The starting design is a nanobody modelled against a YlxR family protein from Glycomycetaceae, with all three CDR loops near a patch of target loops and strands.

Target: MKQTKGAARVRSPREEVDLPVVRNARPIRTCAGCRKRTTADRLLRIVADPTSRTGGEPVRLLPDPKRRLSGRGVHVHRSGQCLELALRKRALGRALRVEGKVDAGAVRTFFDSEA

Starting nanobody: QVQLVESGGGLVQAGGSLRLSCGASGTTSGLAGMGWYRQASGKQRELVASIVTGGYTRYADSVKGRFTISRDNAKNTVYLQMNSLKPEDTAVYYCKAWFNRGGRIVGYWGQGTQVTVSS

Modelled complex:
């Protein structure tokens, strides 16, 4: 009498039901401002605008709160203080491999709209 | 290995509208953004508008409020809706696409489409 795993084999088509998301929404990242490590959901991801490298102008930084933009990213606490510390240290441009100045205006505006 | 085809240019009276389209084909993985530049006779090519894959847009000051860039992700196509056209908008309009290839941004240009705005 063996009824052990037969039901599990009938369950082979589990693909029609979404399994729990394997992707960890909480990977650990380092804030570029204060250098403390925490989960990515407590940080803002920032990317360089690929279309703004037109020569002679600062490269626009884009807030990526949903972590949907492609390319290299850098993370800061969702705090104006951490943003400004990272800017003074030139940590954002360095991490994004931007040669020259960056324009953080869109990121500052994002933080102001969250206040 | 990427081809960009613009369409929608032509002759229009001042105050009128045109819609430009640009489709990207070939090896289109890694598309990071698309946009439009223009070049008037005797002038340098300038950015008109761009859109990042993800929705962020940018516009030249001279076209803000009159032009709108949009995209159709399913077709790798970008559009430029141009309203309230002025004679100063007369130029060849070029599509540009940016791709992330191996950690670098690589750009491709279209052949251009003429827009002429008469008084």
């Amino acid at each position: 009498m063996k009824q052990t795993k037969g039901a599990a084999r009938v369950r082979s088509p589990r693909e029609e039901v979404d399994l729990p998301v394997v992707r960890n929404a909480r990977p650990i990242r380092t804030c570029a401002g204060c250098r403390k490590r925490t989960t990515a959901d407590r940080l803002l991801r920032i990317v360089a605008d690929p279309t703004s490298r037109t020569g002679g102008e600062p490269v626009r930084l884009l807030p990526d709160p949903k972590r949907r933009l492609s390319g290299r990213g850098v993370h800061v606490h969702r705090s104006g203080q951490c943003l400004e510390l990272a800017l003074r240290k030139r940590a954002l441009g360095r991490a994004l491999r931007v040669e020259g100045k960056v324009d953080a205006g869109a990121v500052r505006t994002f933080f102001d709209s969250e206040a | 290995q990427v081809q960009l085809v613009e369409s929608g240019g032509g002759l229009v009276q001042a105050g009128g509208s045109l819609r430009l389209s640009c489709g990207a084909s070939g090896t289109t993985s890694g598309l990071a953004g698309m946009g439009w530049y223009r070049q008037a006779s005797g002038k340098q090519r300038e950015l008109v508008a761009s859109i990042v894959t993800g929705g962020y847009t940018r516009y030249a000051d001279s076209v803000k409020g009159r032009f709108t860039i949009s995209r159709d992700n399913a077709k790798n196509t970008v559009y430029l809706q141009m309203n309230s056209l002025k004679p100063e908008d007369t130029a060849v309009y070029y599509c540009k696409a940016w791709f992330n290839r191996g950690g670098r941004i690589v750009g491709y240009w279209g052949q251009g489409t003429q827009v002429t705005v008469s008084s």

Numbering runs sequentially along each chain, not by an antibody scheme. All structures and binding effects here are computed, not measured.

The binder's A32, V52, W98 and I105 gather around target P50, and its S50 hydrogen-bonds to target T51. Binder Y56 lies against target L62, P63 and L69, while binder T57 and R58 meet target R60. Every swap below is made in the binder.

With Y56L, T57I and N100H in place in round one, the binder is predicted to bind far worse. No reliable pose emerges. Leucine cannot make the tyrosine's hydrogen bond to the backbone of target P63, which may contribute.

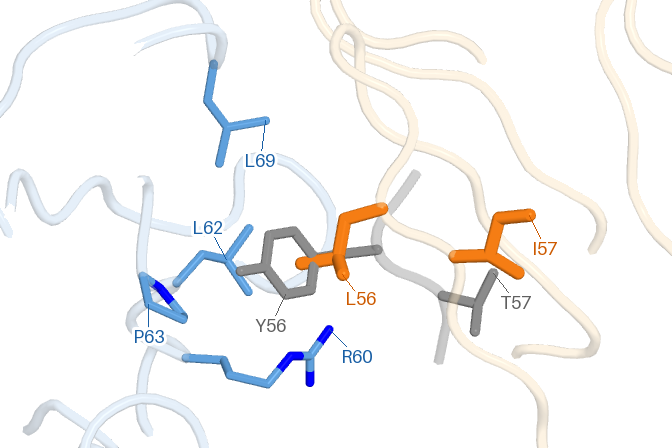
Y56L and T57I near target R60, L62, P63 and L69, with old side chains gray, new ones orange and target residues blue. The close-ups each come from a single predicted structure, whose polar contacts are dashed; some don't hold up in repeat predictions, and the text doesn't count them.

In round two, S50G and G54N sharply weaken predicted binding. N54 reaches target L69, but glycine lacks the hydroxyl that bonded to target T51. The binder shifts, and its A32 and V52 leave target P50.

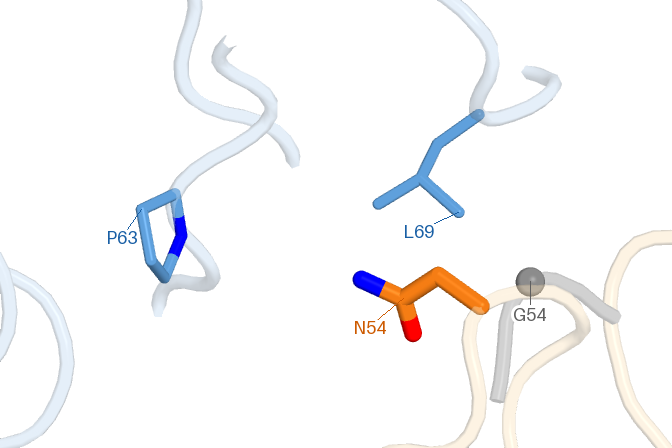
G54N beside target P63 and L69.

Under round three's G33A, V52T and G107P, the modelled interaction is disfavored. Valine nestled against target P50 and L62, whereas threonine only grazes them, perhaps because a hydroxyl suits this greasy spot poorly. A33 adds little, and P107 makes no lasting contact.

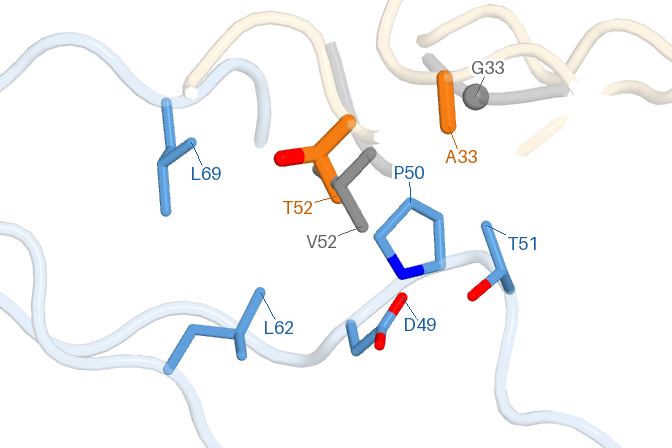
V52T and G33A near target P50, T51 and L62.

As a result of G33V, S50R and N100Q in round four, predicted affinity falls steeply. The binder finds no convincing placement. Small residues at 33 and 50 sat beside target T51, so larger ones may crowd it.

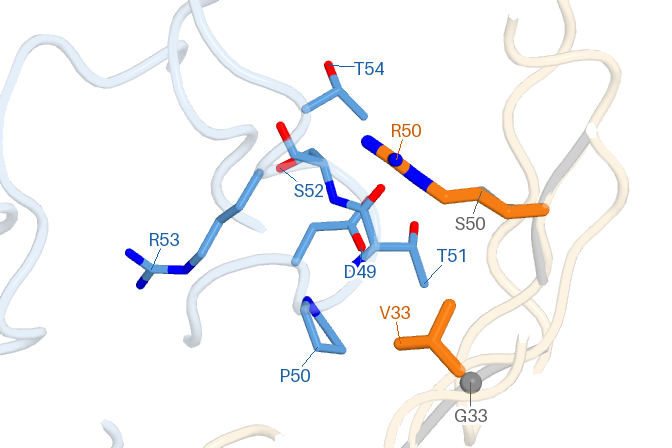
S50R and G33V laid onto the earlier pose, near target P50, T51 and S52.

Round five brings T53N, Y56W and R58F, and predicted binding deteriorates relative to the best design so far. W56 still covers target L62 and P63 but loses the hydrogen bond to P63. F58 leans on target R60 yet cannot bond to the backbone of target T51 as arginine did. Ring bulk seems a poor substitute for these polar links.

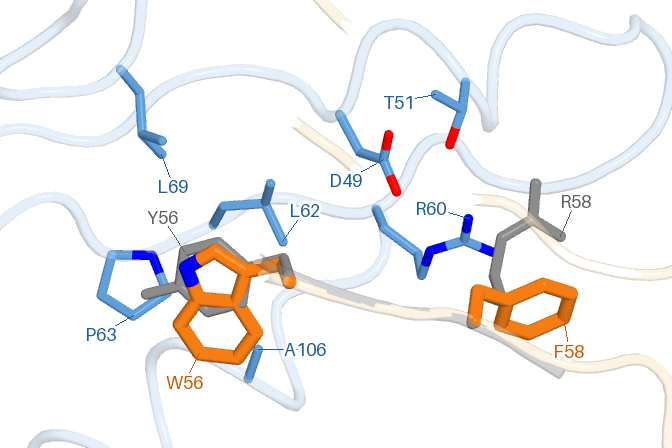
Y56W and R58F among target T51, R60, L62 and P63.

The bottom line on round six's A32N, G54K and Y56Q is much poorer predicted binding. The pose is too uncertain to read, but all three put polar groups near the target's nonpolar P50, L62 or L69.

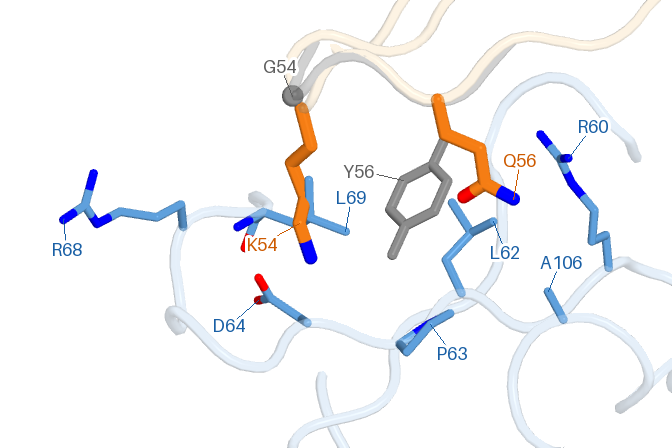
Y56Q and G54K laid onto the earlier pose, near target L62, P63, R68 and L69.

With G54Y and R58D in round seven, the binder is expected to bind worse. Y54 gains contact with target R68 and L69. Aspartate might seem a natural partner for target R60, but it hardly reaches it, and the arginine's hold on target T51 and S52 disappears. Reach may matter more here than removing a like charge.

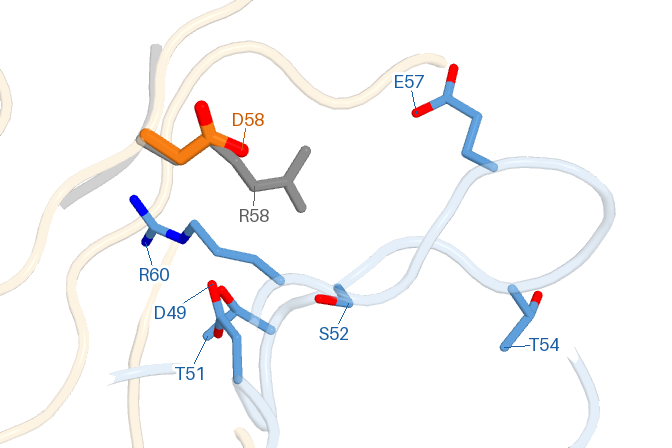
R58D near target D49, T51, S52 and R60.

In round eight, G54M and Y56L greatly weaken predicted binding. Again no dependable pose forms. Y56L is shared with round one, which casts suspicion on losing the tyrosine without isolating it.

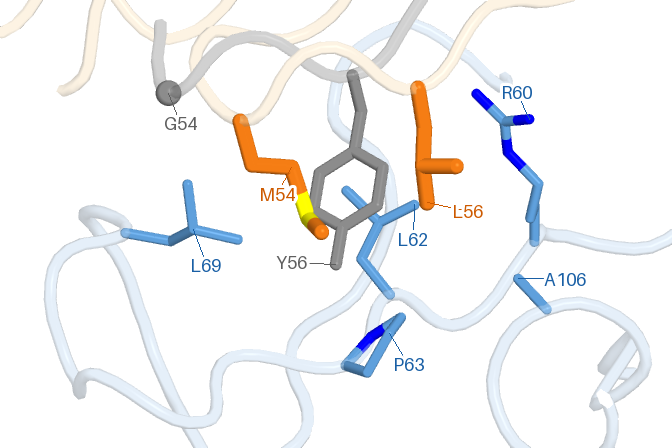
Y56L and G54M near target L62, P63 and L69.

Under round nine's A32L and G54L, the modelled interaction is favored. L32 keeps target P50 and extends to L69. L54 rests against target D64, R68 and L69, where glycine offered almost nothing. Binder V52 also gains L69 as Y56 gives it up. Enclosing that target leucine in nonpolar side chains plausibly explains the gain, and this becomes the best design so far.

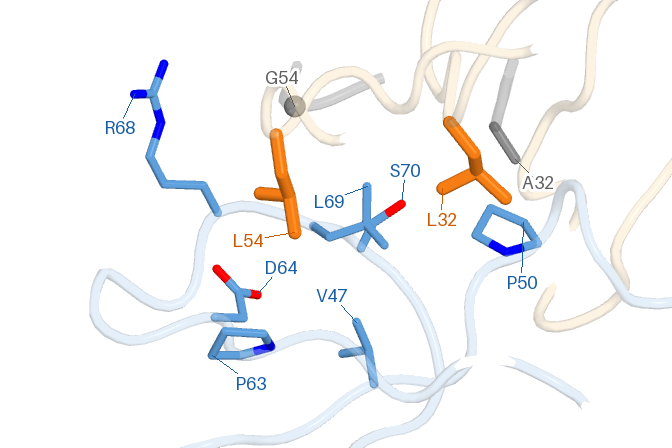
G54L and A32L around target P50, D64, R68 and L69.

As a result of L32M and I105W in round ten, much predicted affinity is lost. W105 reaches target L69 and bonds to the backbone of S70, but the binder moves, and its M32 and V52 both lose target P50. The added bulk seems to displace a better fit.

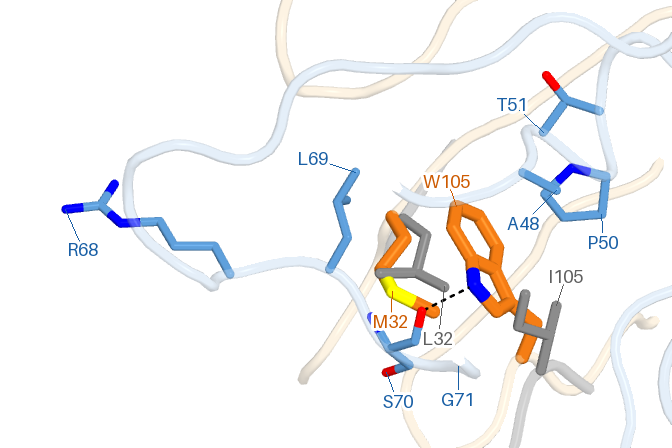
I105W and L32M near target P50, L69 and S70, with the old binder laid onto the new pose.

Round eleven tries L32D, L54I and I105V, and predicted binding deteriorates badly. D32 hydrogen-bonds to target S70, and V105 keeps target P50. However, I54 holds only target L69, and binder V52 loses P50. Placing a charge against proline and leucine may cost more than the new bonds repay.

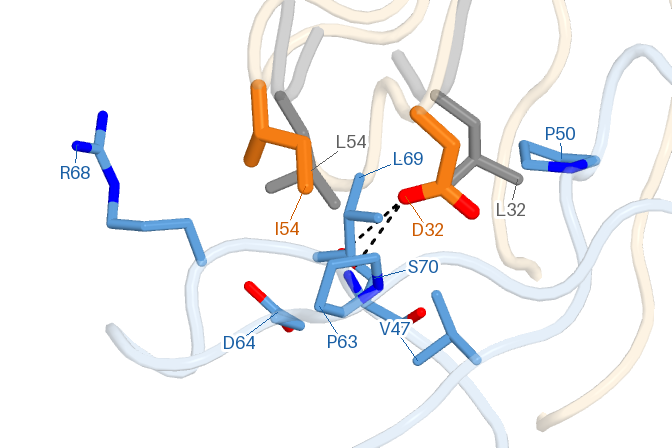
L54I and L32D near target P50, R68, L69 and S70.

The bottom line on round twelve's G30L and I51F is far poorer predicted binding, with no trustworthy pose. Both original residues only brushed the target, so the contacts do not explain this.

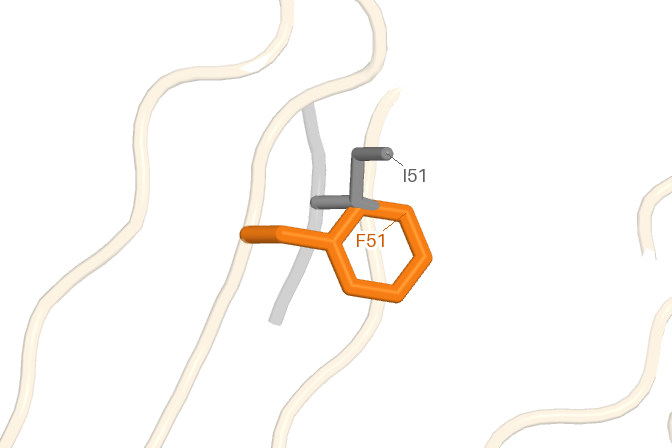
I51F, with no target residue close enough to draw.

With Y56R and N100T in round thirteen, the binder is predicted to bind much worse. No clear pose results. The swaps remove a ring lying on target L62 and P63 and an asparagine that, in the best design so far, hydrogen-bonds to target S70. Either loss could matter.

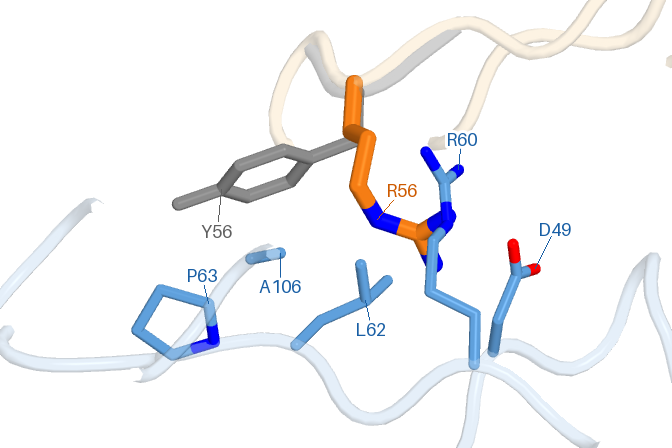
Y56R laid onto the earlier pose, near target R60, L62 and P63.

In round fourteen, L54I, T57P and G107P strengthen predicted binding. This time I54 keeps target D64, R68 and L69. Proline at 57 has no backbone NH, and the backbone bond to target R60 now comes from binder Y56. Binder R58 gains a hydrogen bond to target T51 and loses a salt bridge to target E57, while P107 stays off the interface. The prolines may steady the backbone, but no swap can be credited alone. All three carry forward.

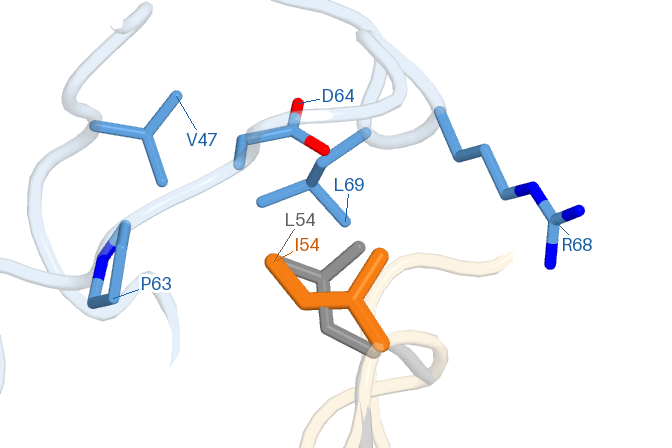
L54I beside target D64, R68 and L69.

Under round fifteen's L32I, G33T and R58K, the modelled interaction is strongly disfavored, and no firm pose is found. R58 had formed a salt bridge with target D49 while bonding to T51. Lysine keeps the charge but lacks arginine's spread of hydrogen-bond donors, and the branched newcomers at 32 and 33 may also fit badly.

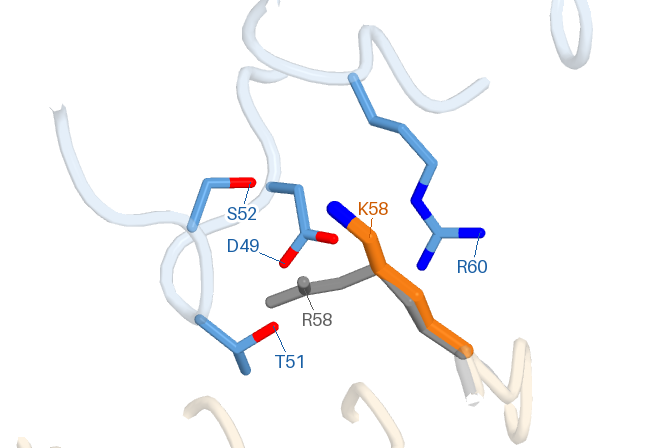
R58K laid onto the earlier pose, near target D49, T51, S52 and R60.

As a result of W98V and N100D in round sixteen, predicted affinity drops sharply. Valine still touches target P50 and T51 but cannot replace tryptophan's hydrogen bond to the P50 backbone. D100 lets go of target S70. The binder slides, forming new polar contacts while its L32 and V52 lose target L69.

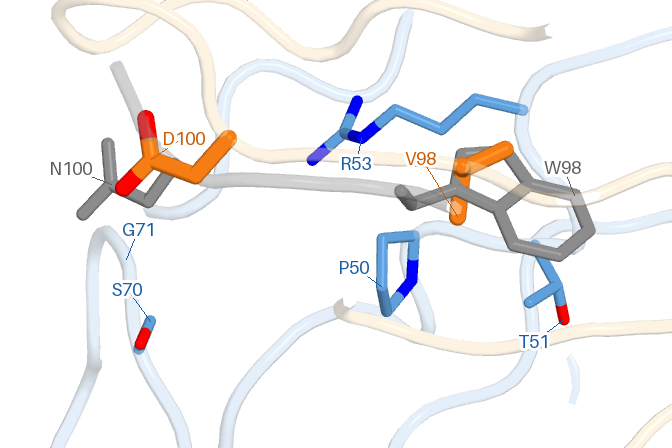
W98V and N100D near target P50, T51 and S70.

Round seventeen applies L32A, I54G and P57T, and predicted binding deteriorates. T57 recovers its bond to target R60, but the binder's 32, 52 and 54 largely release target L69, and its N100 loses target S70. Only P107 now differs from the start, so the restored positions appear to matter as a group.

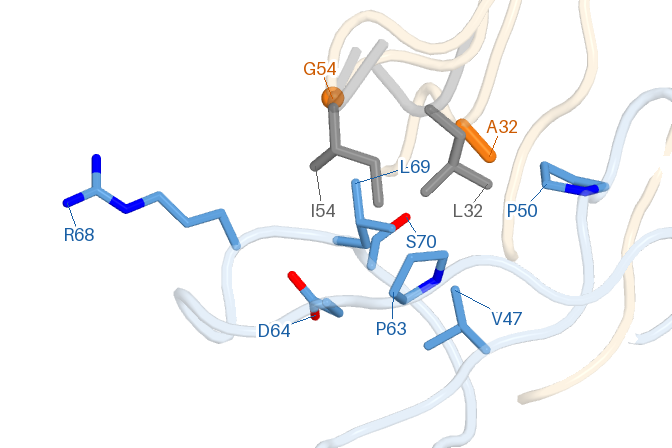
I54G and L32A around target P50, D64, R68 and L69.

The bottom line on round eighteen's V52L, N100Y and G102Y is much poorer predicted binding. The pose is unresolved. Valine fitted among target P50, L62 and L69, where leucine may be too large, and Y100 replaces the asparagine that bonded to target S70.

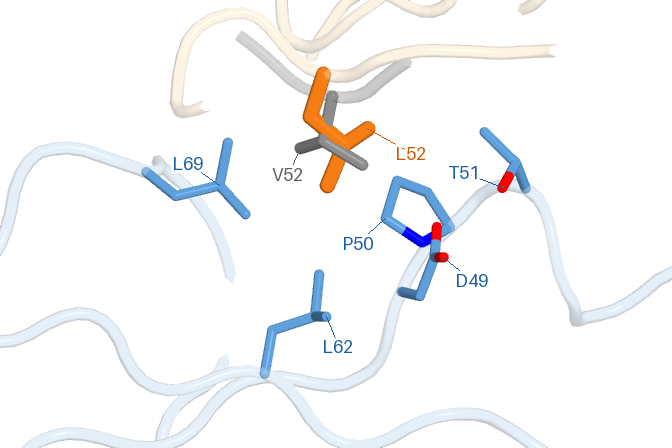
V52L among target P50, L62 and L69.

The best design overall comes from round fourteen and carries A32L, G54I, T57P and G107P. It is predicted to bind better than the start, with a confidently modelled interface.

Final nanobody: QVQLVESGGGLVQAGGSLRLSCGASGTTSGLLGMGWYRQASGKQRELVASIVTIGYPRYADSVKGRFTISRDNAKNTVYLQMNSLKPEDTAVYYCKAWFNRGGRIVPYWGQGTQVTVSS

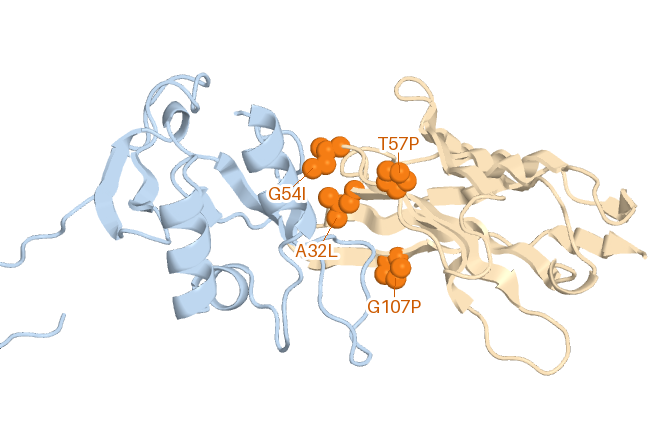
The whole final complex, with the target pale blue, the binder pale orange and side chains that differ from the start as orange spheres.

For this target, the predictions favor moderate nonpolar side chains around its P50, L62 and L69: leucine at binder position 32, valine at 52, leucine or isoleucine at 54, and isoleucine at 105. The prolines at 57 and 107 accompany a gain, though their own roles are unclear.

Around that core, the predictions favor keeping the binder's hydrogen-bonding residues. Y56 covers target L62 and P63 and bonds to the P63 backbone, R58 links target D49 and T51, S50 bonds to target T51, W98 to the backbone of target P50, and N100 to target S70. Every variant replacing one of these fares worse, although always alongside other swaps.

With the same caution, the predictions argue against enlarging binder G33, putting polar groups at 32 or 52, and adding bulk at 50, 52 or 105. New contacts are not enough when they come with losing the grip on target P50 or L69.